Designing a minibinder against Cas2

The target is Cas2, a bacterial CRISPR-associated endoribonuclease that helps store fragments of invading DNA as immune memory.

Target sequence: MRVLLFFDLPMETPKERYFYNRFRRSLLKEGFIMQQKSVYTKLALNSSSVNLIKSRIKKDLPPNGLVQVLVVTERQFSSVDTFIGEVHYSNLDSTDRLIIL

The binder is a helical protein of 93 residues.

Starting design: SKEELVERLAKEIRERFREVERAAREALRVKGKASERMINPYRFAQLLYSIFMNSARDFLNGLGEAEELVELNRNILELFEQVAEHFYEMARQ

Computed backbone of the complex, before any changes:
């Protein structure tokens, strides 16, 4: 099983940056790896491990922002296929493309 | 059929992403530029859509259950809805 964690946290004030950095550091200490900006993943061997991971995340939640968790199987998470067929989203595209076959 | 189910679910994800995209454009319009706070909607959608397509491929090949695919789809739609609301809330600030 794989635990996916997505977040979008405020960083405009010193207080917000403190909570952002604290949360990010807690994820890294818990063995999460950065999959991409604001997306962290951790391998979980079973449902008990998933519940423990969720409990630890809840202990260090920031006061504001969005934090989302999705649990998937390893087969569902297996390497993402990249397909040719790009669409440009100029105002929202920081360098990324959605590729669909 | 299996193919009809996969097509229907994939269409739901793409349609919900258009709402995420609209919400992100509204937030960008009001804020004037992307901030460190904004999740990149295209990378977010690409990752989740790829996870769905991996699961859909397994289902079509008899390696996964329909209910598992439907539940994954529902979870992805909920995540997209929450992200869209998040962007609309940013636009109101």

The site combines a sheet face, including target Phe6, Asp8, Gln68 and Leu70, with a helical stretch carrying Arg75, Gln76 and Val80, and the tail beyond. The binder meets it mainly with helices 2 and 3. All structures and binding effects described here come from computation, and none is measured.

Each variant is made from, and compared with, the working design, meaning the best so far. Mutations are always in the binder, and the partners a binder residue touches are always the target's.

1. The first variant combines Y42F and L63K. Tyr42, in helix 2, rests against target Tyr89, while loop residue Leu63 hydrogen-bonds to Arg75 through its backbone. The modelled interface improves, and this becomes the working design. Phe42 now lies against Asn91 and Leu92, and Lys63 only grazes Arg75. A ring without a hydroxyl may suit the leucine, though either mutation could be responsible.

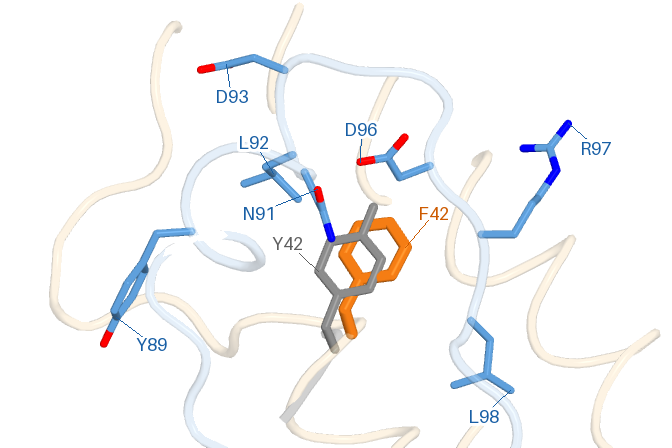
Y42F near target Tyr89, Asn91 and Leu92, with the old side chain gray, the new one orange and target residues blue. Dashes in these pictures mark polar contacts in a single prediction; a bond that most other predictions lack is treated as absent in the text.

2. R43Q replaces a helix 2 arginine that both packs against and hydrogen-bonds to target Tyr89. Predicted binding is essentially unchanged, so the working design stands. Gln43 merely brushes Gln36 and residues 85 to 87, while binder Arg37 picks up a contact with Glu12. The link to Tyr89 appears dispensable.

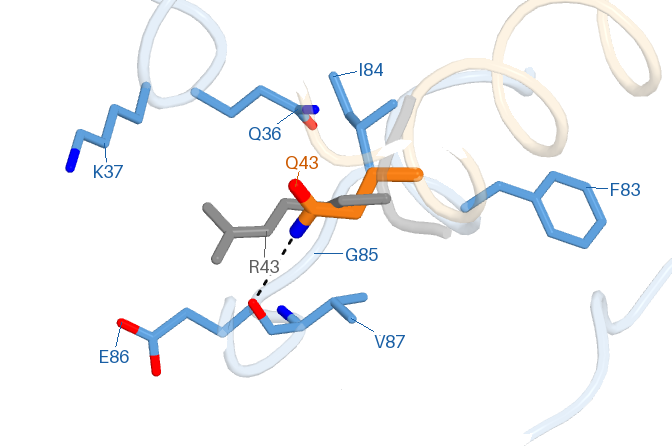
R43Q with target Gln36, Gly85, Glu86 and Val87.

3. N54G and L77A come together. Asn54, in helix 2, hydrogen-bonds to the backbone of target Gln76, and Leu77, in helix 3, has no lasting partner. The pair is predicted to boost binding greatly, and both are carried forward. Gly54 sits lightly by Ser79 and Phe83, Ala77 stays clear of the target, and the binder repositions. Binder Glu36 gains a salt bridge to Lys37, Arg37 replaces Ile39 against Asp8, and Asn40 replaces Leu47 against Phe6. Smaller side chains may let the helices settle into a better fit, but neither mutation is tested alone.

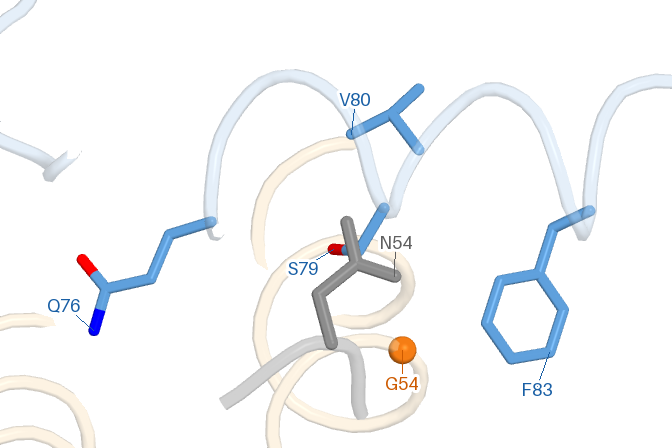
N54G beside target Gln76, Ser79, Val80 and Phe83.

4. L79F enlarges a helix 3 residue that nestles against target Gln68 and Leu70 and makes a backbone hydrogen bond to Gln68. The modelled interface deteriorates sharply, and Leu79 stays. Phe79 touches Phe6 and Gln68 but gives up Leu70 and the hydrogen bond. The binder moves, gaining some contacts while its Pro41 leaves Asp8 and its Leu72 leaves Leu70. The rigid ring is probably too bulky for this spot on the sheet.

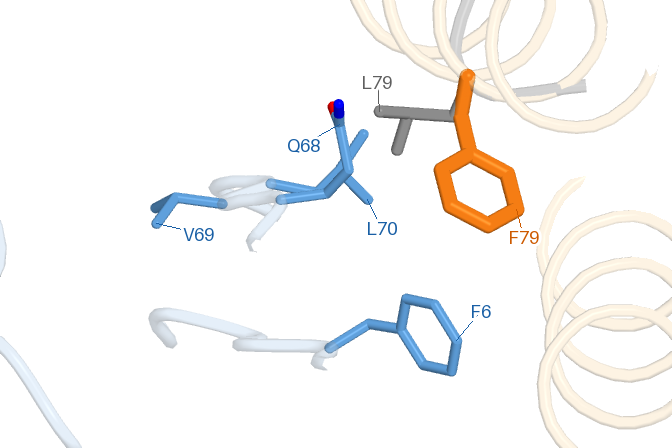
L79F against target Phe6, Gln68 and Leu70.

5. Y49I and I51H both alter helix 2, where Tyr49 has no consistent target contact and Ile51 leans on Val80. This variant is far less likely to bind, by the model, and is discarded. No reliable binding position emerges, so its contacts cannot be read. Putting polar histidine against a valine is a plausible cause, although losing Tyr49 could also disturb the binder's own packing.

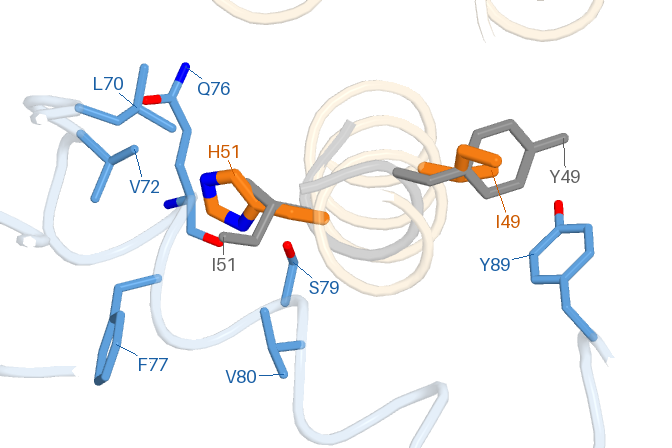
I51H and Y49I laid onto the earlier design's pose, near target Gln76, Val80 and Tyr89.

6. G64K puts a long, positive side chain on a loop glycine at the fringe of target Arg75. The mutation is predicted to diminish binding and is dropped. Lys64 hardly reaches Arg75 either, but the binder shifts and its Phe42 meets Leu101. These contacts explain little. The loop may need glycine's backbone freedom, or a second lysine near the arginine may be repelled.

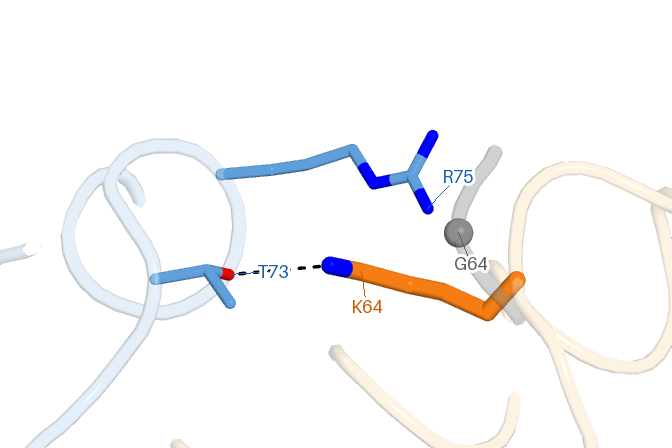
G64K near target Thr73 and Arg75.

7. F42E and I76E introduce two acids. Phe42 lies against target Leu92, and Ile76, in helix 3, against Leu70. The modelled interface deteriorates badly, and neither is kept. Glu42 has no stable partner, while Glu76 remains against Leu70. As the binder moves, its Glu36 loses the salt bridge to Lys37 and its Phe44 leaves Val39. Leucines offer nothing to offset the cost of stripping water from a charge, so either acid could be at fault.

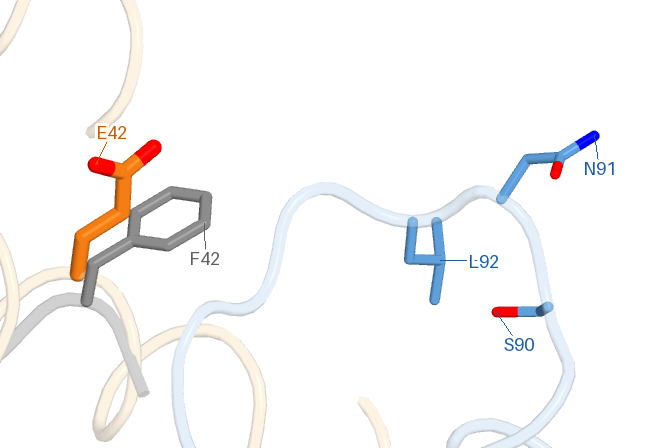
F42E beside target Ser90, Asn91 and Leu92.

8. V83I adds one carbon to a helix 3 valine that only just reaches target Leu66 and Gln68. The variant is more likely to bind, by the model, and becomes the working design. Ile83 packs properly against Gln68, even as binder Asn40 leaves Phe6 and Ile76 leaves Leu70. The extra carbon probably fills a small gap while keeping the side chain branched and nonpolar.

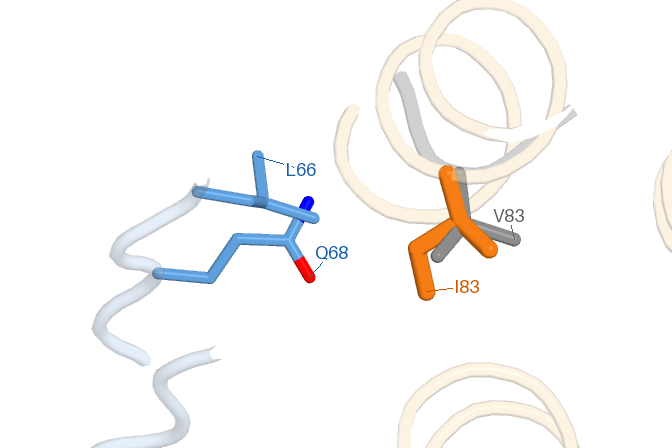
V83I with target Leu66 and Gln68.

9. K63E reverses the charge of the loop lysine that skims target Arg75. The modelled interface holds level, and Lys63 remains. Glu63 does form a salt bridge with Arg75, but at an exposed edge such a pair probably gains little over contact with water.

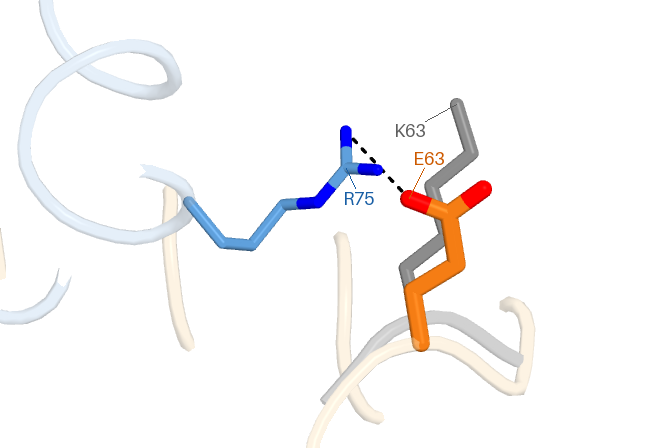
K63E next to target Arg75.

10. R43H and R57G remove two helix 2 arginines. Arg43 scarcely touches target Gln36, whereas Arg57 forms a salt bridge with Glu86. The variant is about as likely to bind, by the model, and is not adopted. His43 settles against Val87, Gly57 has no regular partner, and binder Gln46 and Leu47 reach Phe83. Either the bridge is worth little or the new packing makes up for it.

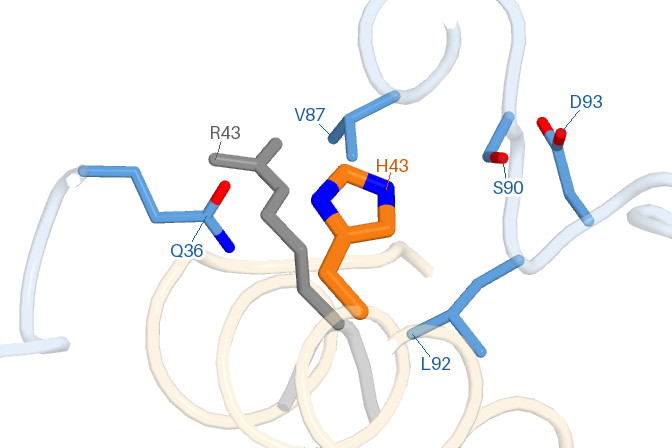
R43H near target Gln36, Val87 and Leu92.

11. I39N makes a helix 2 residue polar where it lightly touches target Leu92. Predicted binding stays much the same, and Ile39 is retained. Asn39 packs against Asn91 and hydrogen-bonds to the backbone of Leu92. Binder Ala24 and Leu28 also reach Leu92, and Ala34 reaches Asp93. The target's tail may be too mobile to reward these additions.

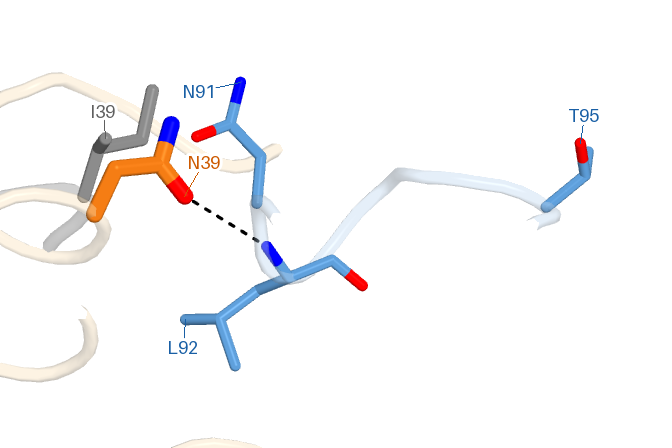
I39N with target Asn91, Leu92 and Thr95.

12. E21D shortens a helix 1 acid with no persistent target contact, and A34L enlarges a loop residue that brushes Thr95. The modelled interface neither improves nor deteriorates, so both are left behind. Asp21 grazes Leu98, Leu34 packs against Leu92, and binder Tyr49 meets Leu101. Again, more contact with the tail brings no evident return.

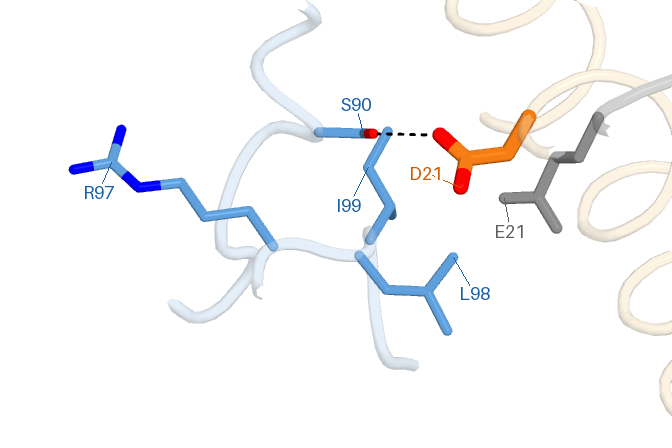
E21D near target Arg97, Leu98 and Ile99.

13. R37K and L72I are both chemically conservative. Arg37, in helix 2, lies along target Asp8, Leu9 and Pro10 and forms a salt bridge with Asp8. Leu72, in helix 3, touches Leu70 and Gln76. Together they are predicted to diminish binding, and both are rejected. Lys37 keeps the bridge and hydrogen-bonds to the Leu9 backbone but loses the packing, while Ile72 keeps only Gln76. Binder Pro41 also leaves Asp8, though Phe44 gains Gln68. Side-chain shape seems to matter at one or both positions.

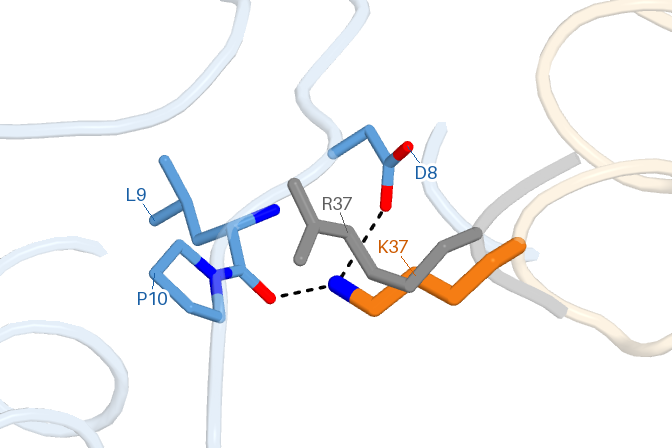
R37K alongside target Asp8, Leu9 and Pro10.

14. P41A replaces the helix 2 proline that sits against target Phe6 and Asp8. Predicted binding is little affected, and the proline stays. Ala41 keeps Phe6 only, and binder Arg37 lets go of Leu9 and Pro10. New contacts from binder Phe44 to Gln68, Ile76 to Leu70 and His86 to Asp8 may compensate. Arg37's packing on that loop therefore looks replaceable, which cautions against blaming its loss alone for the previous result.

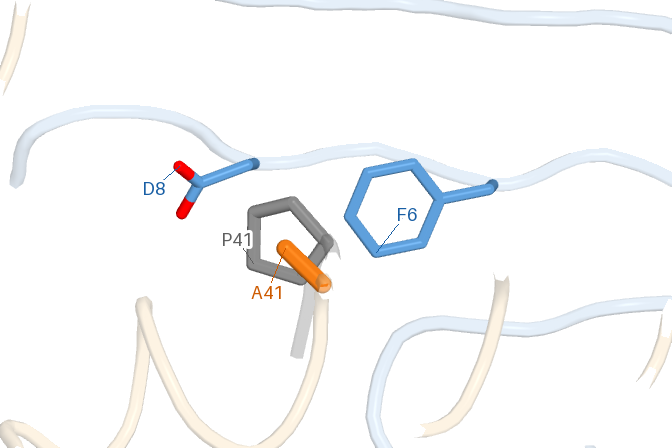
P41A against target Phe6 and Asp8.

15. E21L returns to the helix 1 glutamate, which has no steady partner, with a hydrophobic replacement. The chance of binding is about the same, by the model, and Glu21 is kept. Leu21 packs against Thr95 and Leu98, and binder Phe17 joins it on Leu98. With aspartate and leucine both tolerated, this position appears to matter little.

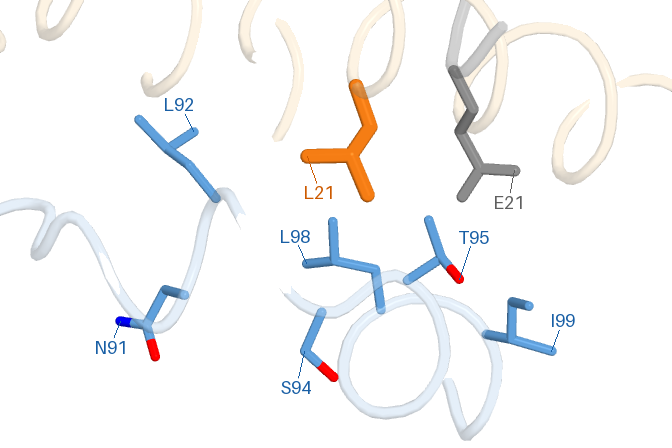
E21L near target Thr95, Leu98 and Ile99.

16. M53I and M90K exchange two methionines. Met53, in helix 2, rests on target Phe83, and Met90, in helix 3, just reaches Asp8. The modelled interface is comparable, so the working design is unchanged. Ile53 trades Phe83 for Leu101, and Lys90 forms a salt bridge with Asp8. A gain may cancel a loss, or Asp8, already paired with binder Arg37, may have little more to offer.

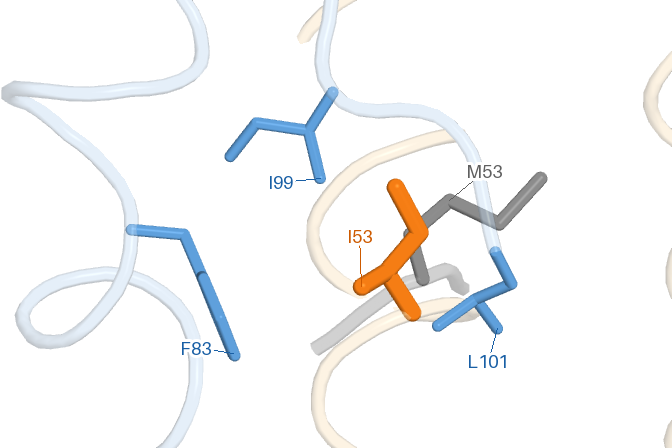
M53I with target Phe83, Ile99 and Leu101.

17. S50G strips the side chain from a helix 2 serine touching target Phe83. It is predicted neither to boost nor to diminish binding, and is set aside. The binder shifts, and Gly50 makes a backbone-to-backbone hydrogen bond with Asp81. Binder Arg57 forms a salt bridge with Asp81 too, and Phe42 reaches Leu98 and Leu101. Glycine seems to allow a different, roughly equivalent fit.

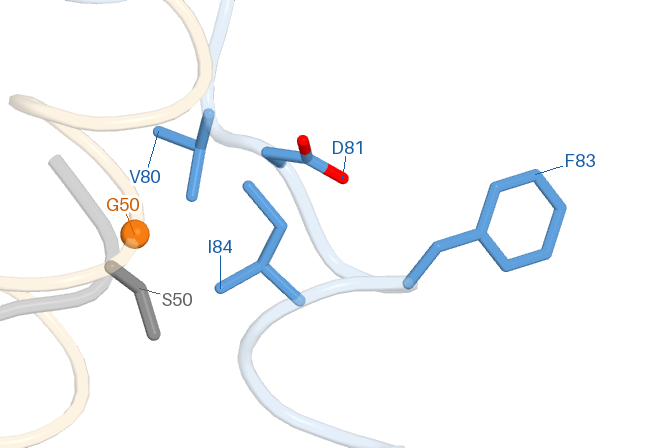
S50G beside target Val80, Asp81 and Phe83.

18. I39F and M90I alter two marginal contacts, Ile39 with target Leu92 and Met90 with Asp8. The modelled interface deteriorates, and neither is carried forward. Phe39 only skims Thr95 and Ile90 has no lasting partner, although binder Arg37 gains a hydrogen bond to the Leu9 backbone and Asn40 regains Phe6. The contacts do not account for the decline.

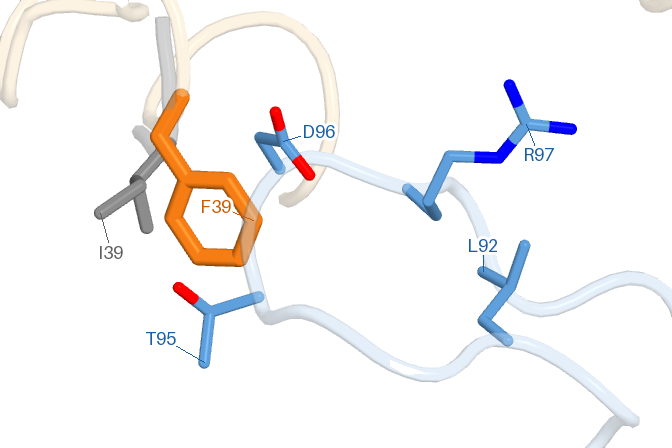
I39F near target Leu92 and Thr95.

The best design overall is variant 8, carrying Y42F, N54G, L63K, L77A and V83I. It is far more likely to bind than the starting design, by the model, and its interface is predicted with confidence.

Final design: SKEELVERLAKEIRERFREVERAAREALRVKGKASERMINPFRFAQLLYSIFMGSARDFLNGKGEAEELVELNRNIAELFEQIAEHFYEMARQ

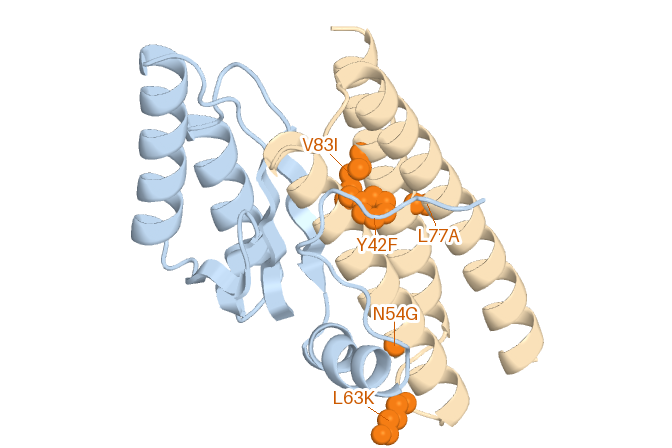
The final complex, with the target pale blue, the binder pale orange and side chains that differ from the start as orange spheres.

The predictions favor a binder that fits the target's sheet closely. On helix 3, Leu79 and Ile83 give the clearest lessons: both suit a medium-sized aliphatic side chain against target Gln68, with leucine preferred to phenylalanine at 79 and isoleucine to valine at 83. Binder Leu72 and Asn75 help cover Leu70, while Gln82 and His86 hydrogen-bond to Gln68 and Asp8, respectively.

On helix 2, the modelled interface uses a small residue at 41 and aromatic Phe44 against target Phe6, with nonpolar Leu47 and Ile51 against Val80. Binder Glu36 and Arg37 supply opposite charges to target Lys37 and Asp8, and Asn40 hydrogen-bonds to Ser38. The predictions also favor the small Gly54 and Ala77, taken as a pair.

They weigh against extra bulk at 79, lysine in place of Gly64, and the combinations that put charged or polar side chains at the hydrophobic positions 42, 51 and 76. Even the mild swap of Arg37 and Leu72 together carries a predicted cost. Additional salt bridges at the rim, and further contacts with the target's tail, generally leave predicted binding where it was.